Designing a minibinder against toxin YeeV

The binder covers a largely helical patch on the bacterial toxin YeeV, where nonpolar isoleucine, leucine and methionine side chains lie among positively charged arginines and lysines and the small hydroxyl groups of serine and threonine.

Target sequence: MQTQQLSSTGETSPRPSPVEIWQRLLSHLLDRHYGLTLNDTPFGNDGVIKEHIEAGISLCDAVNFIVEKYDLVRTDRSGFNTETQSPLLTSIDILRARKATGLMTRNDYKVVTDITTGKYSGATQ

Starting binder, 65 residues: SPAEEAVRARLRRYWRPLREFGEEGAAEAAERESESMSVEQLEFYARALYMLLKDLGLEEEAAAQ

The predicted pose of the binder on its target:
Amino acid sequence: MQTQQLSSTGETSPRPSPVEIWQRLLSHLLDRHYGLTLNDTPFGNDGVIKEHIEAGISLCDAVNFIVEKYDLVRTDRSGFNTETQSPLLTSIDILRARKATGLMTRNDYKVVTDITTGKYSGATQ
Amino acid sequence: SPAEEAVRARLRRYWRPLREFGEEGAAEAAERESESMSVEQLEFYARALYMLLKDLGLEEEAAAQ
């Protein structure tokens, strides 16, 4: 069972920090939906991410601010049409990104939900 | 419109399993953000939500309608 033995070796390590969770999700969302990297946005700076988390800003709102500020269009849909389709992400897109990046398990879903929805008050570092 | 009402009724059924999964805040946010969507946006949104439910193993609850 080669694939299963590796999947359990690092799983007992500390869970990722709130900033790390945002980095993973933002990187995925920006790449998947807009063809960008973190470094193409202010979120390439960990301090900016930390400020958003501490301000109680949801991950979805943070991305959508960038989408509106830079007039981004979706790259993950053939024939995307800004007249009939919103370029903005929804909470469902955030949840799908959590699943795709391994942040949607019953062991950690609640803390990740709080971190991504602006309800995490324990991000004091 | 009847088409909009039909897709919104489906979305309400889809949110229920997500809420019972423990993501009550996410379900509430999803309902709130969908209030301003067009029928076309709602259809895309419902498809995305159903796919999420399948990934979570909740598609039977969603199909109960």

A structure prediction model produced every structure and binding outcome described here, so none is a measurement.

In the starting design, binder helix 3 sets Tyr45 against target Thr90 and Ile92, Leu49 against Ile92, Leu52 against Leu95 and Arg96, Asp55 against Lys99, and Leu56 against Met104. From binder helix 2, Ala26 meets target Leu95, while Glu33 rests on target Thr90 and Ser91 and hydrogen-bonds to the serine. Binder helix 1 puts Leu18 on target Leu95 and Phe21 on target Met104 and Arg106. In the loop after that helix, binder Glu23 forms a salt bridge with target Arg98 and a hydrogen bond with target Thr113. Each variant is made from the incumbent, the best design so far, and compared with it.

1. What happens when the binder takes E23D in the loop and D55T in helix 3? Result: The variant is predicted to bind more weakly, and the starting design stays. The model cannot place it reliably, so only the old contacts offer clues. Aspartate keeps the charge of binder Glu23 but is one carbon shorter, and may reach target Arg98 and Thr113 less easily. Threonine at binder position 55 removes a negative charge beside target Lys99. Either swap could be responsible.

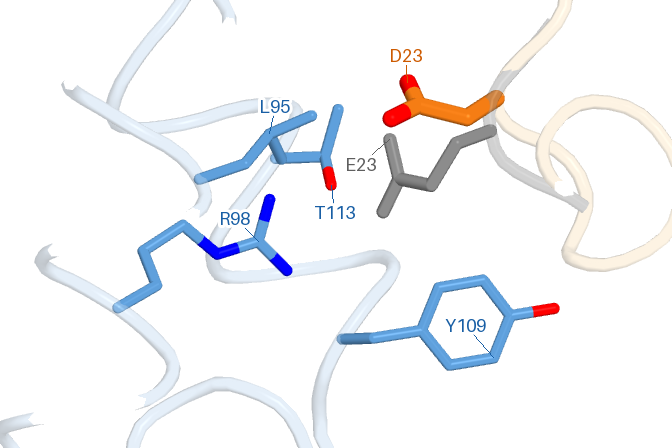
E23D is overlaid on the earlier design's pose, with the old side chain gray, the new one orange, and target Leu95, Arg98, Tyr109 and Thr113 blue. Only one of the repeated predictions is pictured each time, with dashes for its possible hydrogen bonds; the discussion ignores those that don't recur across predictions.

2. How does the design fare with Y45L and L52I, both in helix 3? Result: It ranks lower, and neither swap is kept. In the incumbent, Tyr45 covers target Thr90 and Ile92, and Leu52 lies against target Leu95 and Arg96. Both replacements are nonpolar, but leucine lacks tyrosine's broad ring and isoleucine branches closer to the backbone than leucine does. Shape may therefore matter here, although the variant has no dependable bound structure in which to check that.

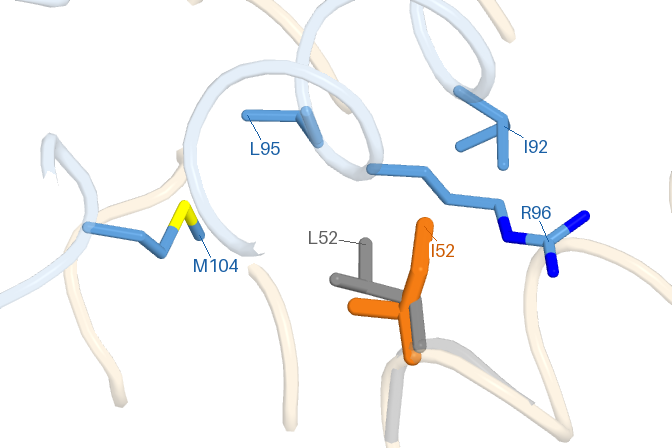
L52I is superimposed on the earlier pose beside target Ile92, Leu95, Arg96 and Met104.

3. What is the effect of M37K, in a binder loop, together with E40R in helix 3? Result: This pair comes out behind in the prediction and is dropped. Binder Met37 only grazes target Thr90, and binder Glu40 hardly reaches target Thr84 and Gln85. With the variant's placement uncertain, such light contacts do not explain the outcome. One possibility is that added positive charge suits this basic surface poorly.

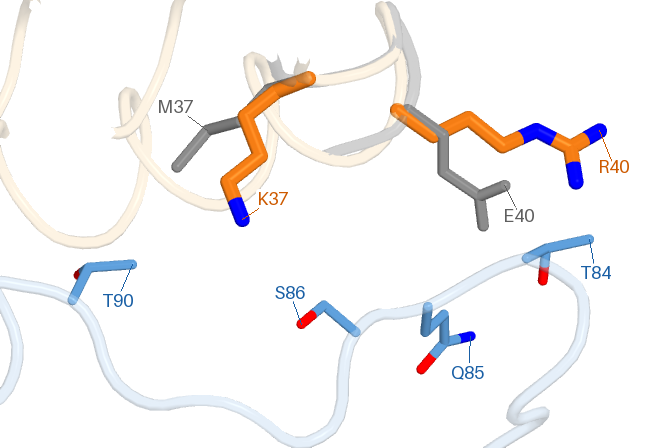
E40R and M37K are laid onto the earlier pose near target Thr84, Gln85, Ser86 and Thr90.

4. Where do the helix 3 swaps F44V and D55E leave the design? Result: The modelled interface improves, and this variant becomes the incumbent. Binder position 44 makes no lasting contact with the target as either phenylalanine or valine. Binder Glu55 keeps the contact that aspartate has with target Lys99 and adds a salt bridge to target Arg96, plausibly because its extra carbon carries the charge farther. Binder Ala48 also settles against target Ile92. The contacts point toward D55E, but the two swaps are not tested apart.

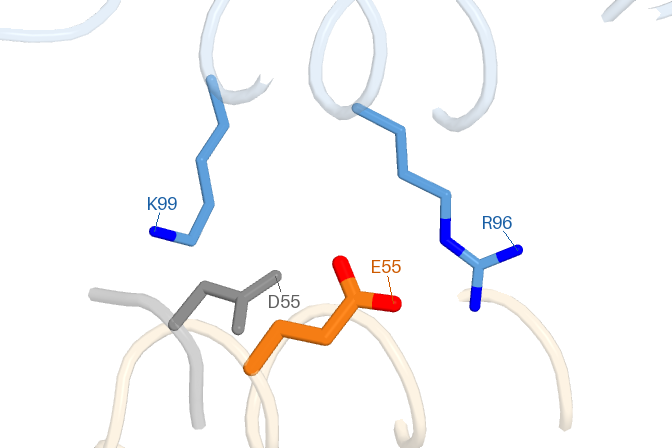
D55E is shown with target Arg96 and Lys99.

5. What follows from A48S, M51R and E55R, all in helix 3? Result: The variant is predicted to bind far more weakly, so the incumbent holds. All three original residues lie near target Arg96: binder Ala48 has a backbone hydrogen bond with it, Met51 brushes it, and Glu55 pairs with its charge. The variant cannot be positioned with confidence. Two new arginines could repel Arg96 while removing its acidic partner, and serine adds polarity where alanine meets target Ile92.

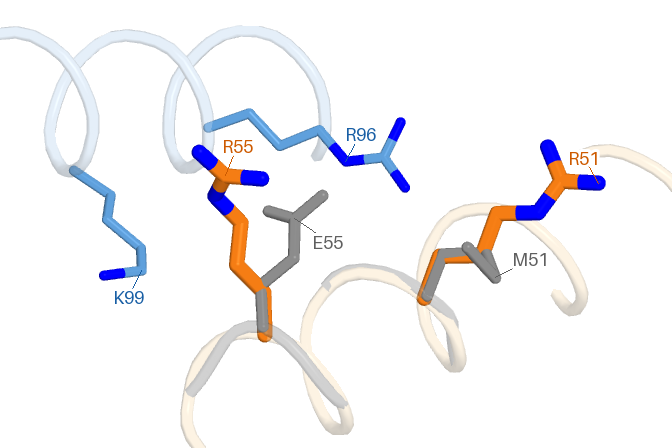
E55R and M51R are overlaid on the earlier pose with target Arg96 and Lys99.

6. What does L18V in helix 1 do on its own? Result: The swap is predicted to diminish binding and is not carried forward. In this incumbent, Leu18 only skims target Met104, and valine instead makes a faint contact with target Leu95. Elsewhere, binder Glu55 stops resting against target Lys99. The shorter side chain may alter how the binder sits, though the local contacts are too slight to settle the cause.

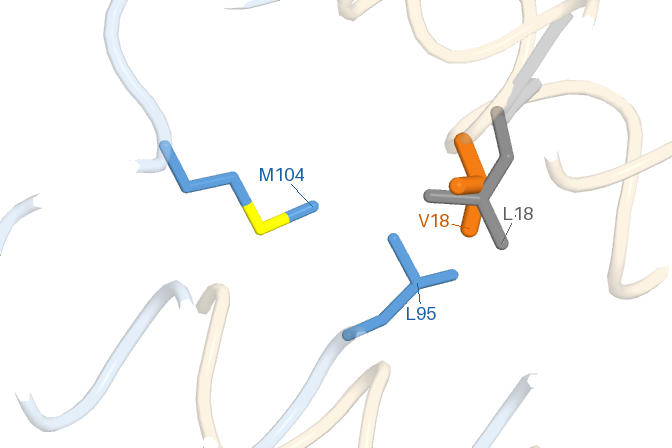
L18V appears beside target Leu95 and Met104.

7. How does a variant with E23Q in the loop, A30F in helix 2 and A48V in helix 3 compare? Result: It ranks much lower and is set aside. No trustworthy bound arrangement emerges. Glutamine can still form hydrogen bonds, but lacks the charge that binder Glu23 offers target Arg98. The other swaps add bulk where binder Ala30 lightly touches target Ser91 and where binder Ala48 sits against target Ile92. Lost charge, crowding or both could account for the drop.

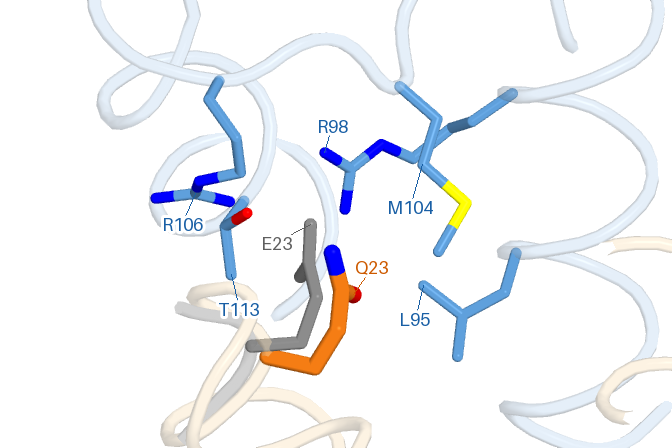
E23Q is superimposed on the earlier pose among target Leu95, Arg98, Met104, Arg106 and Thr113.

8. What comes of combining the loop swap E23S with L52E and E55Y in helix 3? Result: The modelled interface deteriorates sharply, leaving the incumbent in place. The swaps remove the binder glutamates that pair with target Arg98 and Arg96. They also put a charge where binder Leu52 nestles against target Ile92, Leu95 and Arg96, and shielding a carboxylate from water with nonpolar groups is generally costly. These are inferences from the old contacts, since the variant's own position is unresolved.

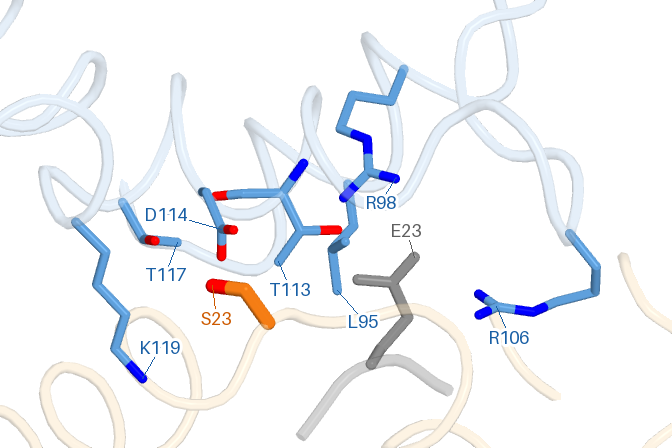
E23S is laid onto the earlier pose, with target residues including Leu95, Arg98, Arg106 and Thr113.

9. What if E23Q in the loop is joined by A48G and L52Y in helix 3? Result: The variant comes out far behind in the prediction and is discarded. Its placement is too doubtful to show new contacts. Binder position 23 again loses the charge facing target Arg98. Glycine removes the methyl group that meets target Ile92 and tends to loosen a helix, while tyrosine may be too large for the space that binder Leu52 fills. Their separate effects are unknown.

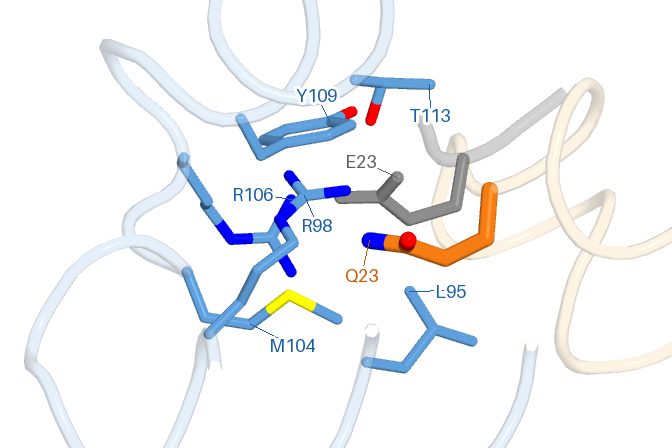
E23Q is drawn with target Leu95, Arg98, Met104, Arg106, Tyr109 and Thr113.

10. How do A26I in helix 2 and Y45M and E55R in helix 3 affect the design? Result: Together they are predicted to diminish binding greatly, and none is retained. The model finds no convincing way to seat the variant. Isoleucine may crowd target Leu95, which binder Ala26 already reaches, and flexible methionine may be a poor substitute for the ring on target Thr90 and Ile92. As in variant 5, E55R reverses the charge facing target Arg96, again alongside other changes.

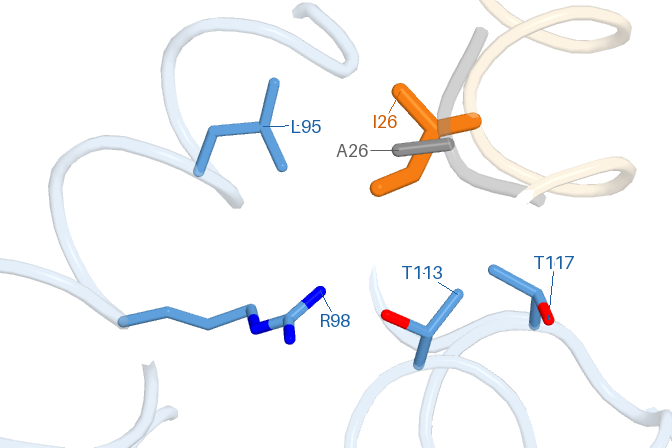
A26I is shown near target Leu95, Arg98, Thr113 and Thr117.

11. What happens with the single swap L52A in helix 3? Result: The binder is predicted to bind much more weakly, so leucine stays. Binder Leu52 spans target Ile92, Leu95 and Arg96, a reach that alanine's methyl group cannot match, and the variant has no well-defined position on the target. Because the swap comes alone, the loss belongs to this position, probably through missing nonpolar packing. That also fits variants 2, 8 and 9, which all replace this leucine.

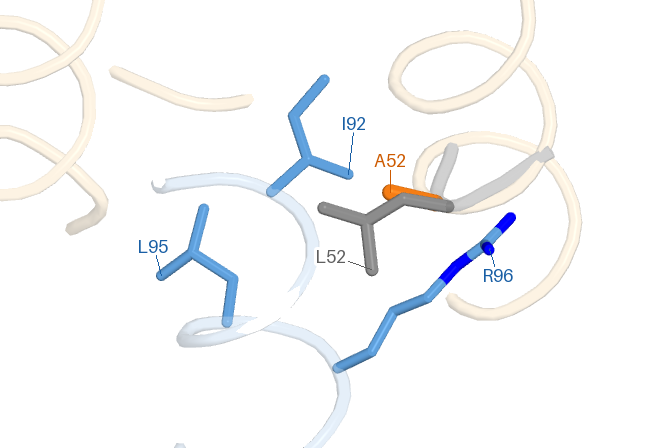
L52A is overlaid on the earlier pose against target Ile92, Leu95 and Arg96.

12. Where does a variant carrying E40R, A48D and M51E in helix 3 stand? Result: It ranks higher, and all three swaps pass into the new incumbent. Binder Asp48 keeps alanine's contact with target Ile92 and the backbone hydrogen bond with target Arg96, and adds a salt bridge to that arginine, despite lying near the like charge of target Asp93. Binder Arg40 rests against target Thr84, where glutamate has no stable contact. Binder Glu51, like methionine before it, only brushes Arg96. More negative charge around Arg96 is a plausible reason for the gain, but no swap is isolated. E40R also occurs in the lower-ranked variant 3, a reminder that a group's outcome is no verdict on each member.

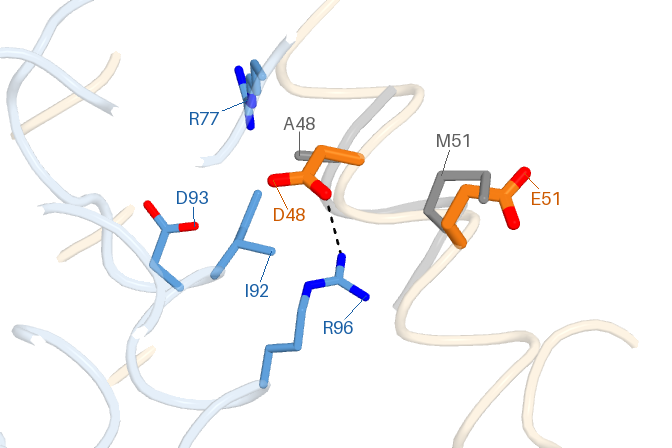
A48D and M51E appear with target Arg77, Ile92, Asp93 and Arg96.

13. What is the effect of A30M alone in helix 2? Result: The swap is predicted to boost binding and joins the incumbent. Binder Ala30 scarcely reaches target Ser91, whereas methionine lies against Ser91, Ile92 and Leu95. Target Leu95 also gains a contact with binder Leu18 and loses one with binder Trp15. A long, flexible, nonpolar side chain seems to fill space that alanine leaves open. The rigid phenylalanine of variant 7 may fit less well, but its companion swaps prevent a clean comparison.

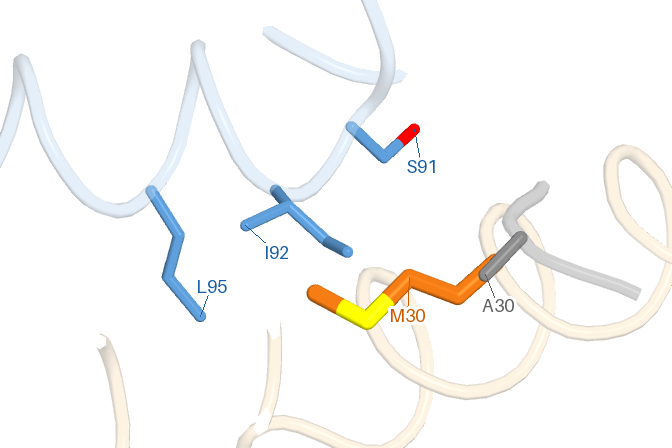
A30M is drawn beside target Ser91, Ile92 and Leu95.

14. How does the design respond to F21W in helix 1, A26G in helix 2 and E55D in helix 3? Result: The modelled interface deteriorates, and the incumbent is unchanged. Binder Phe21 by now only grazes target Arg106 and Tyr109, while tryptophan lies on Met104 and Tyr109 and has a backbone hydrogen bond with Arg106. Glycine at binder position 26 trades alanine's packing on target Leu95 for faint touches of Leu95 and Thr113. Binder Asp55 keeps the salt bridge to target Arg96 but loses glutamate's packing along Arg96 and Lys99. Elsewhere, binder Leu18 loses its contact with Leu95, and binder Glu23 gains packing against Thr113. Binder Asp48 gains a salt bridge to target Arg77 and is no longer close to target Asp93, but loses its backbone hydrogen bond with Arg96. The losses may outweigh the gains, and glycine may also destabilize helix 2.

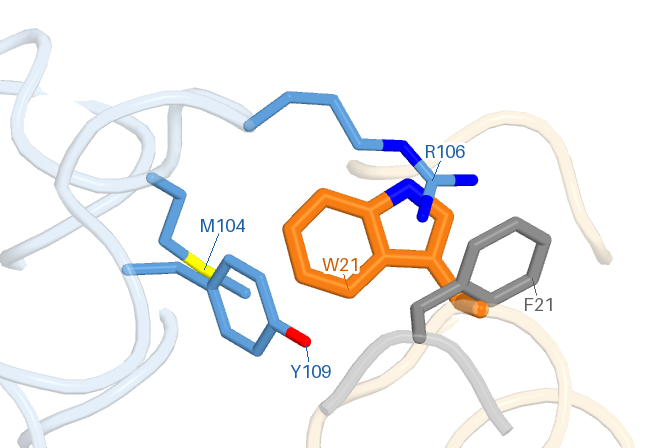
F21W is shown with target Met104, Arg106 and Tyr109.

15. What does Y45S in helix 3 do by itself? Result: This variant falls far behind in the prediction, and tyrosine is retained. Binder Tyr45 lies across target Thr90 and Ile92, whereas serine hardly reaches Ile92. Binder Asp48 also loses its salt bridge to target Arg96, along with its proximity to target Asp93. Since serine keeps a hydroxyl group, the ring's size and reach are probably what matter, which agrees with the leucine and methionine replacements in variants 2 and 10.

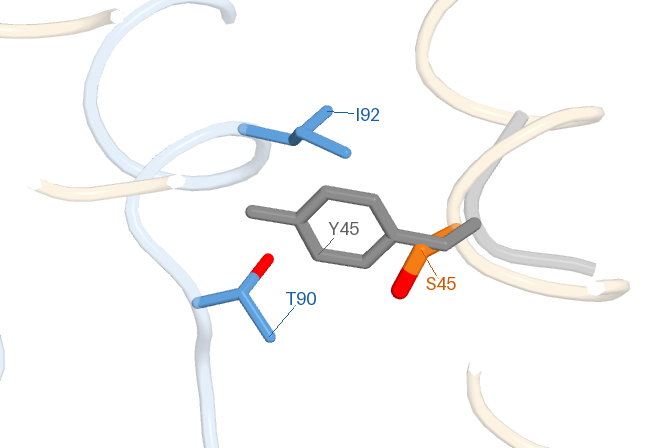
Y45S appears next to target Thr90 and Ile92.

16. How does S34V in helix 2 compare with the incumbent? Result: It ranks about the same, and the incumbent stays. Neither serine nor valine at this binder position keeps up any contact with the target, which probably explains why exchanging a polar side chain for a nonpolar one matters so little.

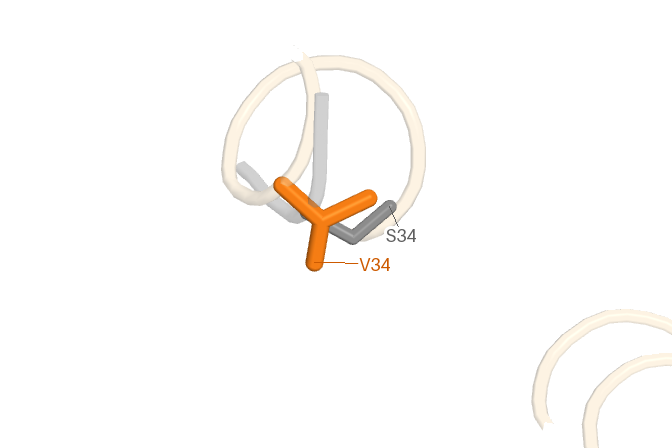
S34V is shown with no target residue close enough to be drawn.

The best design overall is variant 13, which carries A30M, E40R, F44V, A48D, M51E and D55E. It is predicted to bind far more tightly than the starting design, and its interface is modelled with confidence.

Final sequence: SPAEEAVRARLRRYWRPLREFGEEGAAEAMERESESMSVRQLEVYARDLYELLKELGLEEEAAAQ

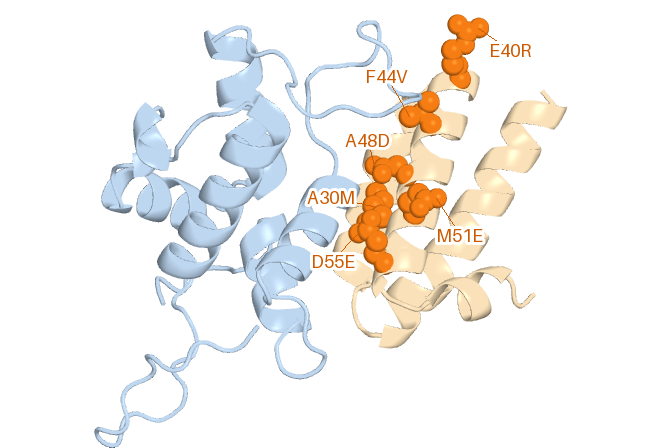
The whole final complex is shown with the target pale blue, the binder pale orange, and the side chains that differ from the start as orange spheres.

The predictions favor a binder that covers target Ile92 and Leu95 with well-fitted nonpolar side chains. Single swaps give the clearest evidence, supporting leucine at binder position 52, tyrosine's ring at 45, flexible methionine at 30, and leucine over valine at 18. Binder Ala26 and Leu49 complete this cover. Binder Leu56 meets target Lys99 and Met104, and binder Glu33 hydrogen-bonds to target Ser91, although these two, like Leu49, are never varied.

Around that center, the predictions favor acidic side chains facing the target's arginines: binder Glu23 for target Arg98, and binder Asp48 and Glu55 for target Arg96. This preference is less certain because it rests on combined swaps. They disfavor shrinking binder Tyr45 or Leu52 to a small residue and, more tentatively, shortening or neutralizing binder Glu23, placing positive charge opposite target Arg96, or putting glycine in the contacting helices.